Student: What surface does this nanobody cover on its target, a DUF2622 domain-containing protein from Enterobacterales?

The target sequence: MARSTFTVRVQLHEADWAQYEKLHAKMEESGYARQVTAESGTTYFLPDGEFSIRSSRQEGEIADEVITIANGVKDNACAVVTKSAGRAIRGLRKA

The starting nanobody: QVQLQESGGGLVQAGGSLRLSCAASGSVDSIRPTGWYRQAPGKQRELLASILYDGLTYYADSVKDRFTISRDNAKNTVYLQINSLKPEDTAVYYCNSHIRLRSGTSDEYWGQGTQVTVSS

Folding the sequences together gives this model.
Amino acid sequence: MARSTFTVRVQLHEADWAQYEKLHAKMEESGYARQVTAESGTTYFLPDGEFSIRSSRQEGEIADEVITIANGVKDNACAVVTKSAGRAIRGLRKA
Amino acid sequence: QVQLQESGGGLVQAGGSLRLSCAASGSVDSIRPTGWYRQAPGKQRELLASILYDGLTYYADSVKDRFTISRDNAKNTVYLQINSLKPEDTAVYYCNSHIRLRSGTSDEYWGQGTQVTVSS
Repeated sequence: MARSTFTVRVQLHEADWAQYEKLHAKMEESGYARQVTAESGTTYFLPDGEFSIRSSRQEGEIADEVITIANGVKDNACAVVTKSAGRAIRGLRKA
Repeated sequence: QVQLQESGGGLVQAGGSLRLSCAASGSVDSIRPTGWYRQAPGKQRELLASILYDGLTYYADSVKDRFTISRDNAKNTVYLQINSLKPEDTAVYYCNSHIRLRSGTSDEYWGQGTQVTVSS
């Protein structure tokens, strides 16, 4: 199956920085990137709680995995998974 | 080079059990999130169970309490124990894994699938 690019946004409610740091580590260990590379070849850091992944899975399958990871860090997390038709970058820090 | 291979499928009577295996081969450092899926003819693929790098598990409601996922990191293998099988469990079973290679790169891999057929 063809791979698509997905943008993932996770919010941990009432979480501290250490919990977001744990979220980032666990998501990266599961193949979710905290960086994206623009067409120019420049790589940028995504905002906190935001990730990118290329996958042949469907949005719902990714969301189930993501919410499982996030709830392992802090209860009552929420997530949005978007199959991207394209992305534009402004104001992000270069990696 | 890197491949995922399912095994353990076959023909089984209703009420029976099978143990499916999903083994990664090649220059594999670690198996990360691994999920088991199935697809019956004319139906959409469905996620059944997954196991994360840290051992957390997910189960679909349709198979909860009948299926058990586990991992043997030394063998780079994930298992799915499927019990109390019903004819409606008949499908091709696939594994999907995010695999870290010894080179340090990672990618997503699918196995080729293993047929499970449950007779009434």

Tutor: It covers helical stretches around the target's Lys26 to Ser30 and Glu61 to Ile69, plus a neighboring patch with Arg3, Ser55, Ser56 and Arg57. Numbering is sequential along each chain, with no antibody scheme. All structures and binding effects here are computed, and none is measured.

Student: What happens with glutamate in place of the binder's Asp107?

Tutor: The modelled interface deteriorates sharply. Asp107, in CDR3, forms a salt bridge with the target's Arg3, and the mutant has no reliable pose. Since the charge is retained, the extra length may be the problem.

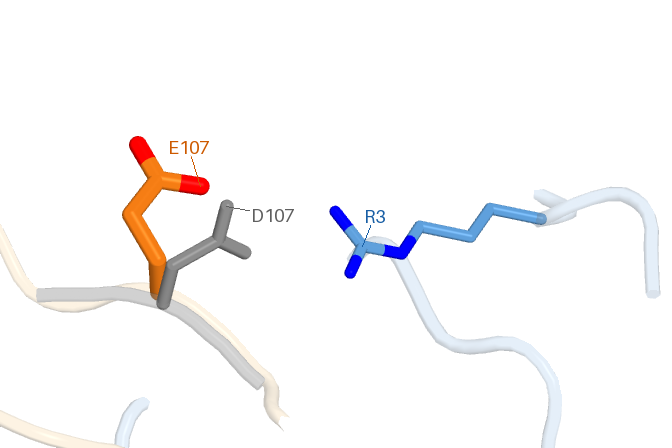
Glutamate in place of Asp107 by the target's Arg3, with the old side chain gray, the new one orange and target residues blue. The close-ups each come from a single predicted structure, whose polar contacts are dashed; the text follows the consensus of the predictions, so the two can differ.

Student: And phenylalanine in place of its neighbor Glu108?

Tutor: Predicted affinity is far lower. Glu108 forms a salt bridge with the target's Arg57, hydrogen bonds to Ser55 and Ser56, and a backbone hydrogen bond to Arg3. A phenyl ring cannot supply those polar side-chain contacts, and no convincing complex emerges.

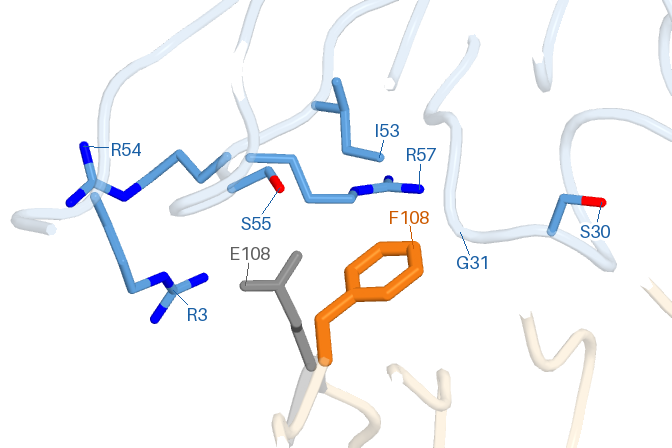
Phenylalanine in place of Glu108, with the target's Arg3, Ser55 and Arg57.

Student: What about serine in place of Glu108?

Tutor: That is predicted to weaken binding greatly, leaving the pose uncertain. Serine can hydrogen bond, but is probably too short to span the target's serines, and it has no charge for Arg57.

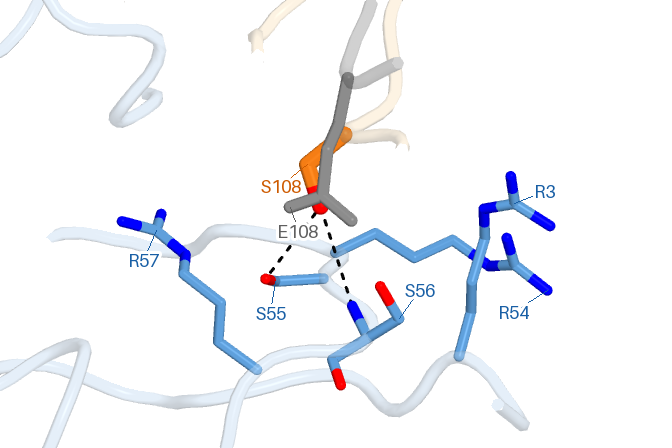
Serine in place of Glu108, with the target's Ser55, Ser56 and Arg57.

Student: Leucine in place of Glu108?

Tutor: This mutant is predicted to bind much more weakly, and has no dependable placement. Leucine is near glutamate in size, which suggests that filling the space cannot substitute for the carboxylate.

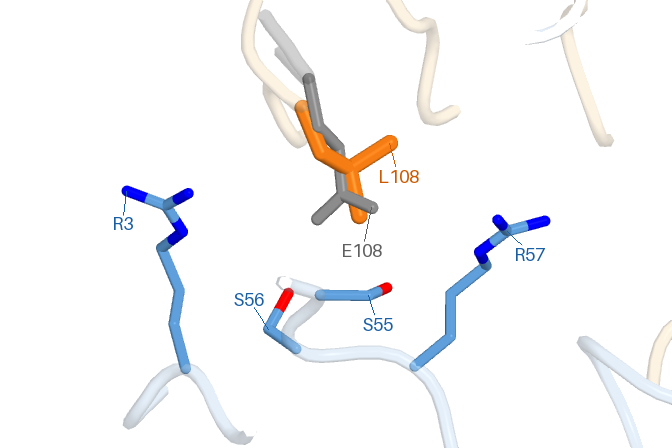
Leucine in place of Glu108, with the target's Arg3, Ser55, Ser56 and Arg57.

Student: Over in CDR1, how does glutamate in place of Pro33 fare?

Tutor: It is predicted to destabilize the complex severely. Pro33 rests against the target's Ser30, whereas the mutant's position is unresolved. Losing proline's rigidity could matter, as could bringing a negative charge near the target's Glu29 and Glu65.

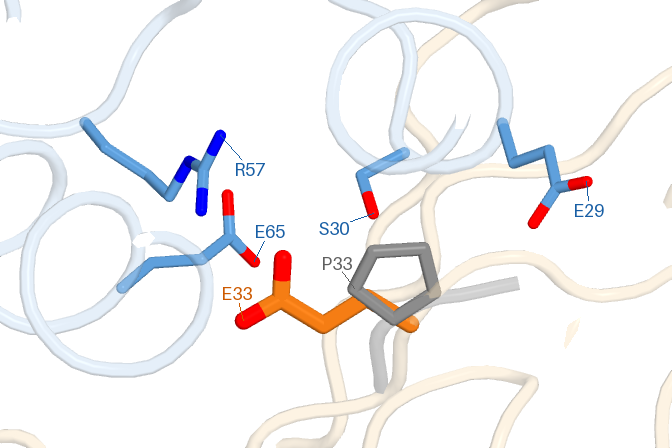
Glutamate in place of Pro33, laid onto the earlier design's pose, with the target's Glu29, Ser30 and Glu65.

Student: Suppose we put arginine in place of Glu108.

Tutor: Predicted affinity falls steeply, and the model settles on no trustworthy arrangement. The edit puts a positive charge where the binder paired with the target's Arg57, so repulsion plausibly compounds the lost salt bridge.

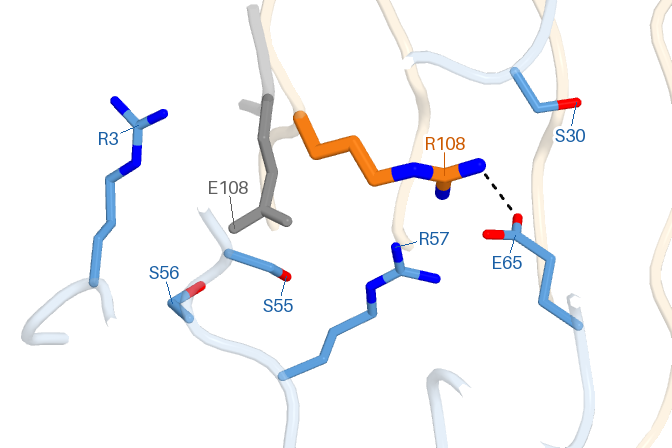
Arginine in place of Glu108, with the target's Arg3, Ser56 and Arg57.

Student: What does tyrosine in place of His98 do?

Tutor: The modelled interface improves greatly, and this mutant becomes the current lead. Like histidine, this CDR3 tyrosine lies against the target's Ser30 and Gly31. Elsewhere, the binder's Tyr58 gains a hydrogen bond to the target's Asp64, and its Trp110 now meets the target's Met1. The larger ring may cover those small residues better and help seat the whole binder.

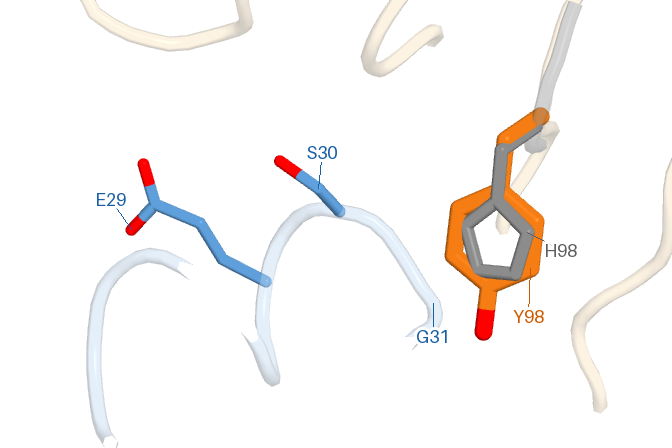
Tyrosine in place of His98, with the target's Glu29, Ser30 and Gly31.

Student: Keeping Tyr98, what about tyrosine in place of Glu108?

Tutor: Binding is predicted to be far weaker than for the current lead, with no credible pose. A hydroxyl on a bulky, neutral ring apparently cannot reproduce glutamate's bonds to the target's serines and Arg57.

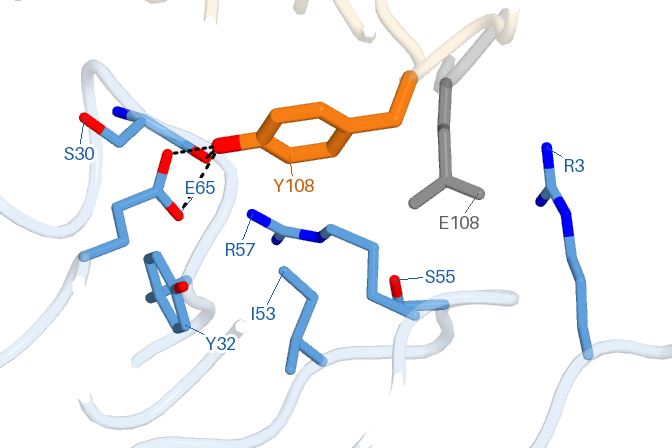
Tyrosine in place of Glu108, with the target's Arg3, Ser55 and Arg57.

Student: And histidine in place of Glu108?

Tutor: The modelled interface deteriorates heavily, and the binder's placement is again doubtful. Histidine is polar, but offers the target's Arg57 no negative partner.

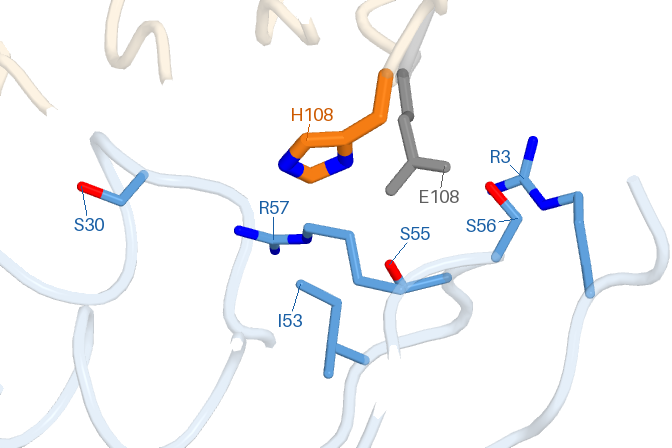
Histidine in place of Glu108, with the target's Ser55, Ser56 and Arg57.

Student: In CDR2, what comes of proline in place of Leu52?

Tutor: That is predicted to destabilize the complex considerably. In the current lead, Leu52 nestles against the target's Thr68 and Ile69. Proline keeps no lasting contact, and the binder's Tyr53 also leaves the target's Glu29. Proline probably lacks the reach and may distort the loop.

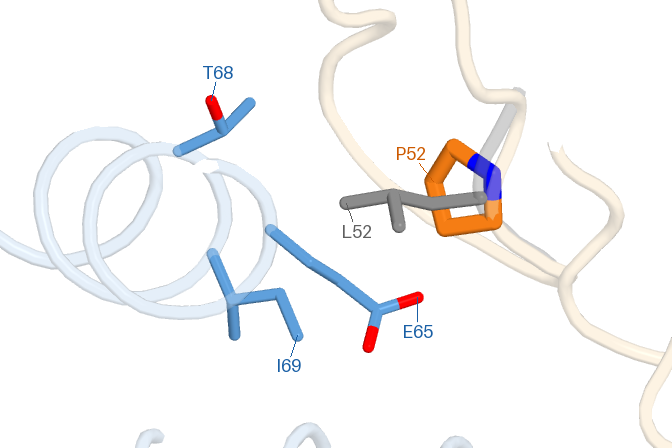
Proline in place of Leu52, with the target's Glu65, Thr68 and Ile69.

Student: How about aspartate in place of Glu108?

Tutor: Predicted affinity is much lower. Aspartate keeps the hydrogen bonds to the target's serines, but its salt bridge goes to Arg3 instead of Arg57. The binder's Asn96 and Asp107 gain packing on those arginines, yet its Arg32 loses a hydrogen bond to the target's Glu29 backbone, its Pro33 leaves Glu65, and its Leu52 leaves Thr68. I infer that this position needs glutamate's length as well as its charge.

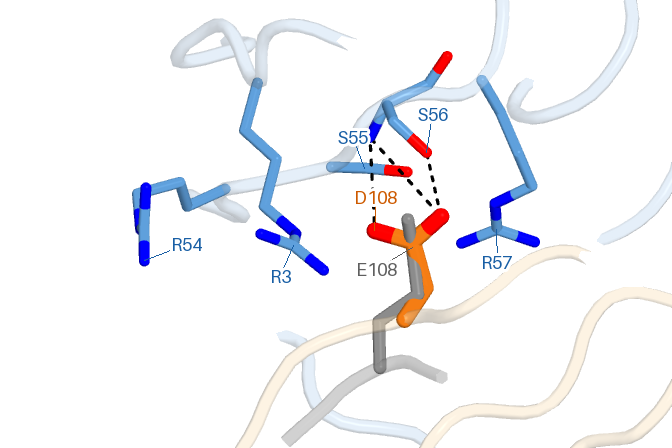
Aspartate in place of Glu108, with the target's Arg3, Ser55, Ser56 and Arg57.

Student: What follows from proline in place of Tyr98?

Tutor: The mutant is predicted to bind far more weakly and cannot be placed with confidence. The edit removes the aromatic ring lying over the target's Ser30 and Gly31, and may also disturb the backbone at the base of CDR3.

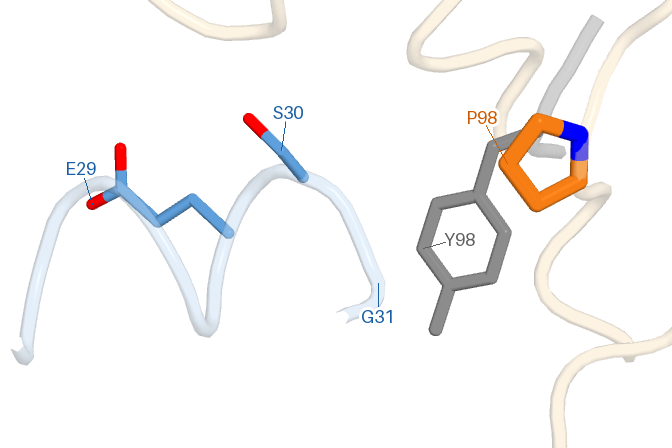
Proline in place of Tyr98, with the target's Glu29, Ser30 and Gly31.

Student: And leucine in place of Tyr98?

Tutor: The modelled interface deteriorates markedly. Leucine still touches the target's Ser30 but misses Gly31, and the binder's Pro33 loses contact with the target's Glu65. Glycine leaves its backbone exposed, which a broad, flat ring probably covers better than a branched chain does.

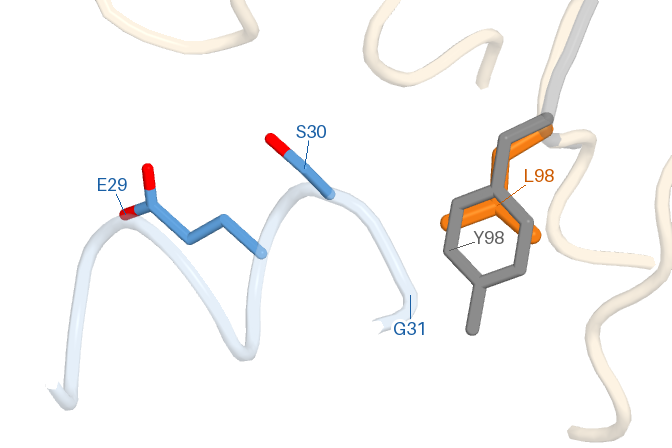
Leucine in place of Tyr98, with the target's Glu29, Ser30 and Gly31.

Student: What about serine in place of the binder's Tyr58?

Tutor: Predicted affinity is essentially unchanged, and the current lead stays. Tyr58, in CDR2, packs against the target's Asp64 and hydrogen bonds to it, while serine only grazes Thr68. That bond therefore seems dispensable, and is unlikely to explain the earlier gain from Tyr98.

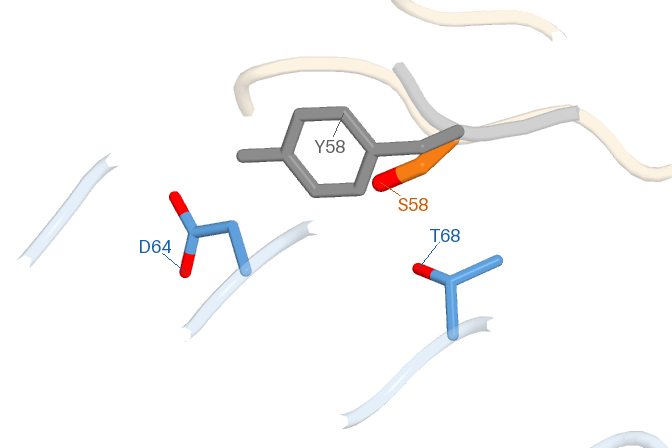
Serine in place of Tyr58, with the target's Asp64 and Thr68.

Student: How does arginine in place of Asp54 turn out?

Tutor: It is predicted to weaken binding substantially. Asp54, in CDR2, forms a salt bridge with the target's Lys26, despite lying near the like-charged Glu29. Arginine gives up that bridge and approaches the target's positive Lys22. Nearby packing rearranges too: the binder's Leu52 trades Ile69 for Glu65, and its Tyr53 trades Glu29 for Lys26 and a hydrogen bond to the Ile69 backbone. The target's lysines appear to favor an acid here.

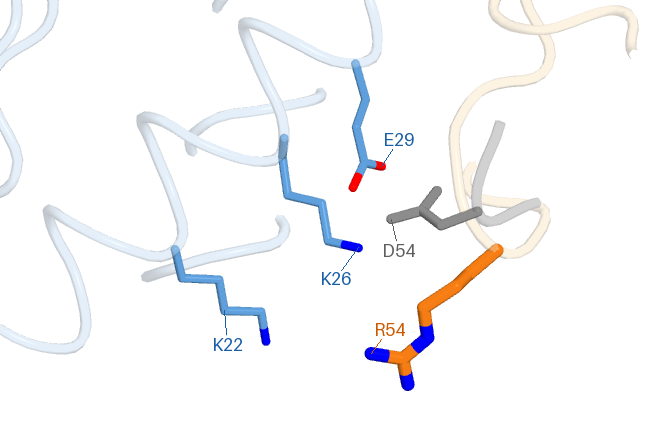
Arginine in place of Asp54, with the target's Lys22, Lys26 and Glu29.

Student: And serine in place of Asp107?

Tutor: Predicted affinity drops a long way. The salt bridge to the target's Arg3 becomes a neutral hydrogen bond. The binder's Tyr58 gains packing on the target's Thr68, but Leu52 loses it, and the hydrogen bonds from the binder's Arg32 and Tyr58 disappear. Taken with the glutamate mutant, this suggests that both charge and short reach matter.

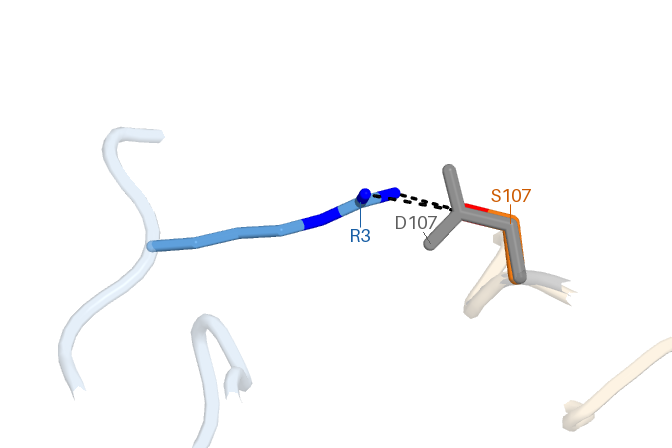
Serine in place of Asp107, with the target's Arg3.

Student: What happens with lysine in place of Leu52?

Tutor: This is predicted to destabilize the complex greatly. Lysine gives up the target's Thr68 and Ile69, merely brushing Ser30 and Glu65, and the whole binder shifts. Its Arg32 moves from the target's Glu29 to Glu28 and Gly31, and its Tyr98 reaches Ile53, while its Pro33 and Tyr37 lose Glu65 and Glu61. As with proline, the loss of leucine's nonpolar fit is a likely cause.

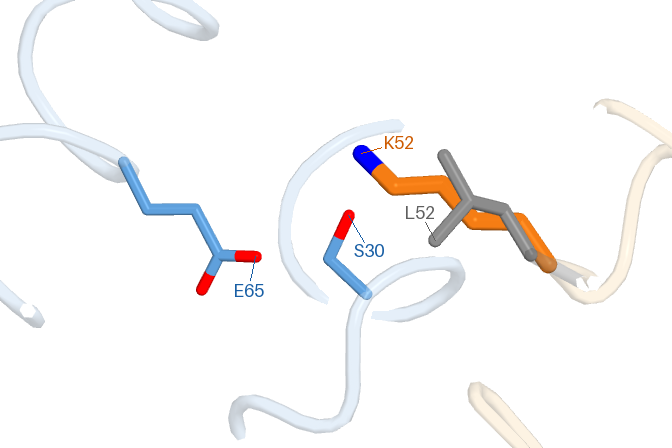
Lysine in place of Leu52, with the old binder laid onto the new pose and the target's Ser30 and Glu65 shown.

Student: What about alanine in place of the binder's Thr57?

Tutor: It is predicted to strengthen binding, and this mutant becomes the current lead. Threonine and alanine at this CDR2 position both only skim the target's Thr68, although the binder's Arg32 gains packing against the target's Glu29. The local contacts do not explain the improvement, so the effect may be indirect.

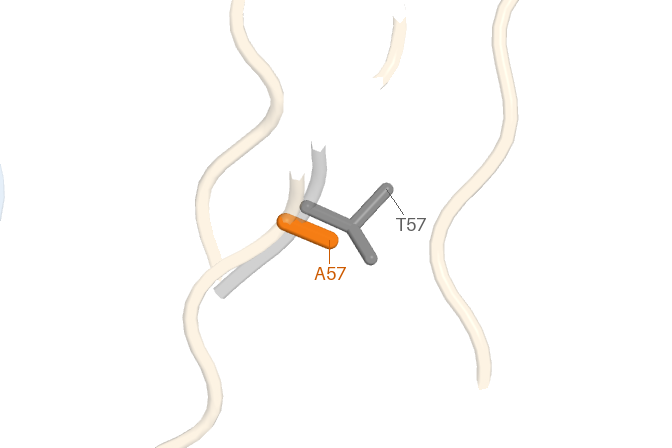
Alanine in place of Thr57, with no target residue close enough to be drawn.

Student: With Tyr98 and Ala57 kept, what does asparagine in place of Arg32 do?

Tutor: The mutant is predicted to bind more weakly. Asparagine preserves this CDR1 position's hydrogen bond to the target's Glu29 backbone, but not the packing against that residue. The binder's Tyr53 also loses Glu29, and its Leu52 loses Thr68. Arginine's long side chain seems to contribute more than the hydrogen bond alone.

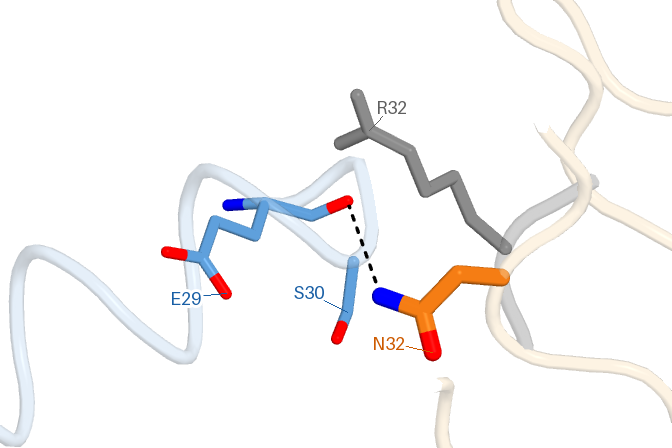
Asparagine in place of Arg32, with the target's Glu29 and Ser30.

Student: Which design comes out best overall?

Tutor: The one with tyrosine in place of His98 and alanine in place of Thr57. Its pose is confidently modelled, and its predicted affinity is far higher than at the start.

Its sequence: QVQLQESGGGLVQAGGSLRLSCAASGSVDSIRPTGWYRQAPGKQRELLASILYDGLAYYADSVKDRFTISRDNAKNTVYLQINSLKPEDTAVYYCNSYIRLRSGTSDEYWGQGTQVTVSS

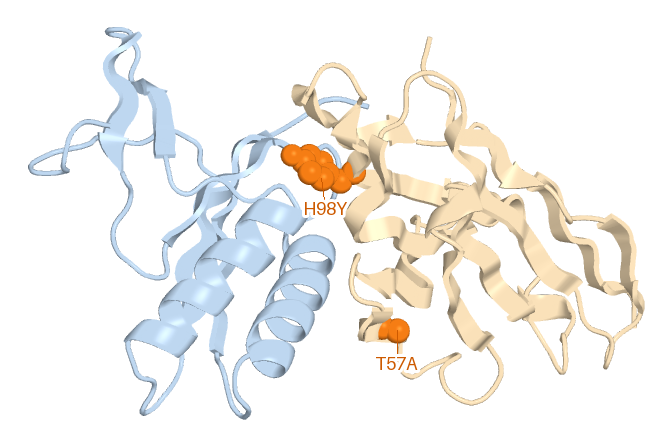
The final complex, with the target pale blue, the binder pale orange and the side chains that differ from the start as orange spheres.

Student: So what does this target want from a binder?

Tutor: The predictions favor acids of the right length facing its basic residues: the binder's Glu108 for Arg57 and the adjoining serines, Asp107 for Arg3, and Asp54 for Lys26. They also favor close packing, with the binder's aromatic Tyr98 over the target's Ser30 and Gly31, nonpolar Leu52 against Thr68 and Ile69, Pro33 against Ser30 and Glu65, and long Arg32 along Glu29.

At the binder's position 57, alanine is preferred to threonine, while position 58 tolerates serine. Its framework residues Tyr37, Arg45 and Leu47 meet the target's Glu61, and Trp110 meets Met1 and Ser56, but their importance is untested.

The predictions argue against neutralizing, reversing or resizing those acids, putting charge at the binder's positions 33 or 52, and replacing Leu52 or Tyr98 with proline.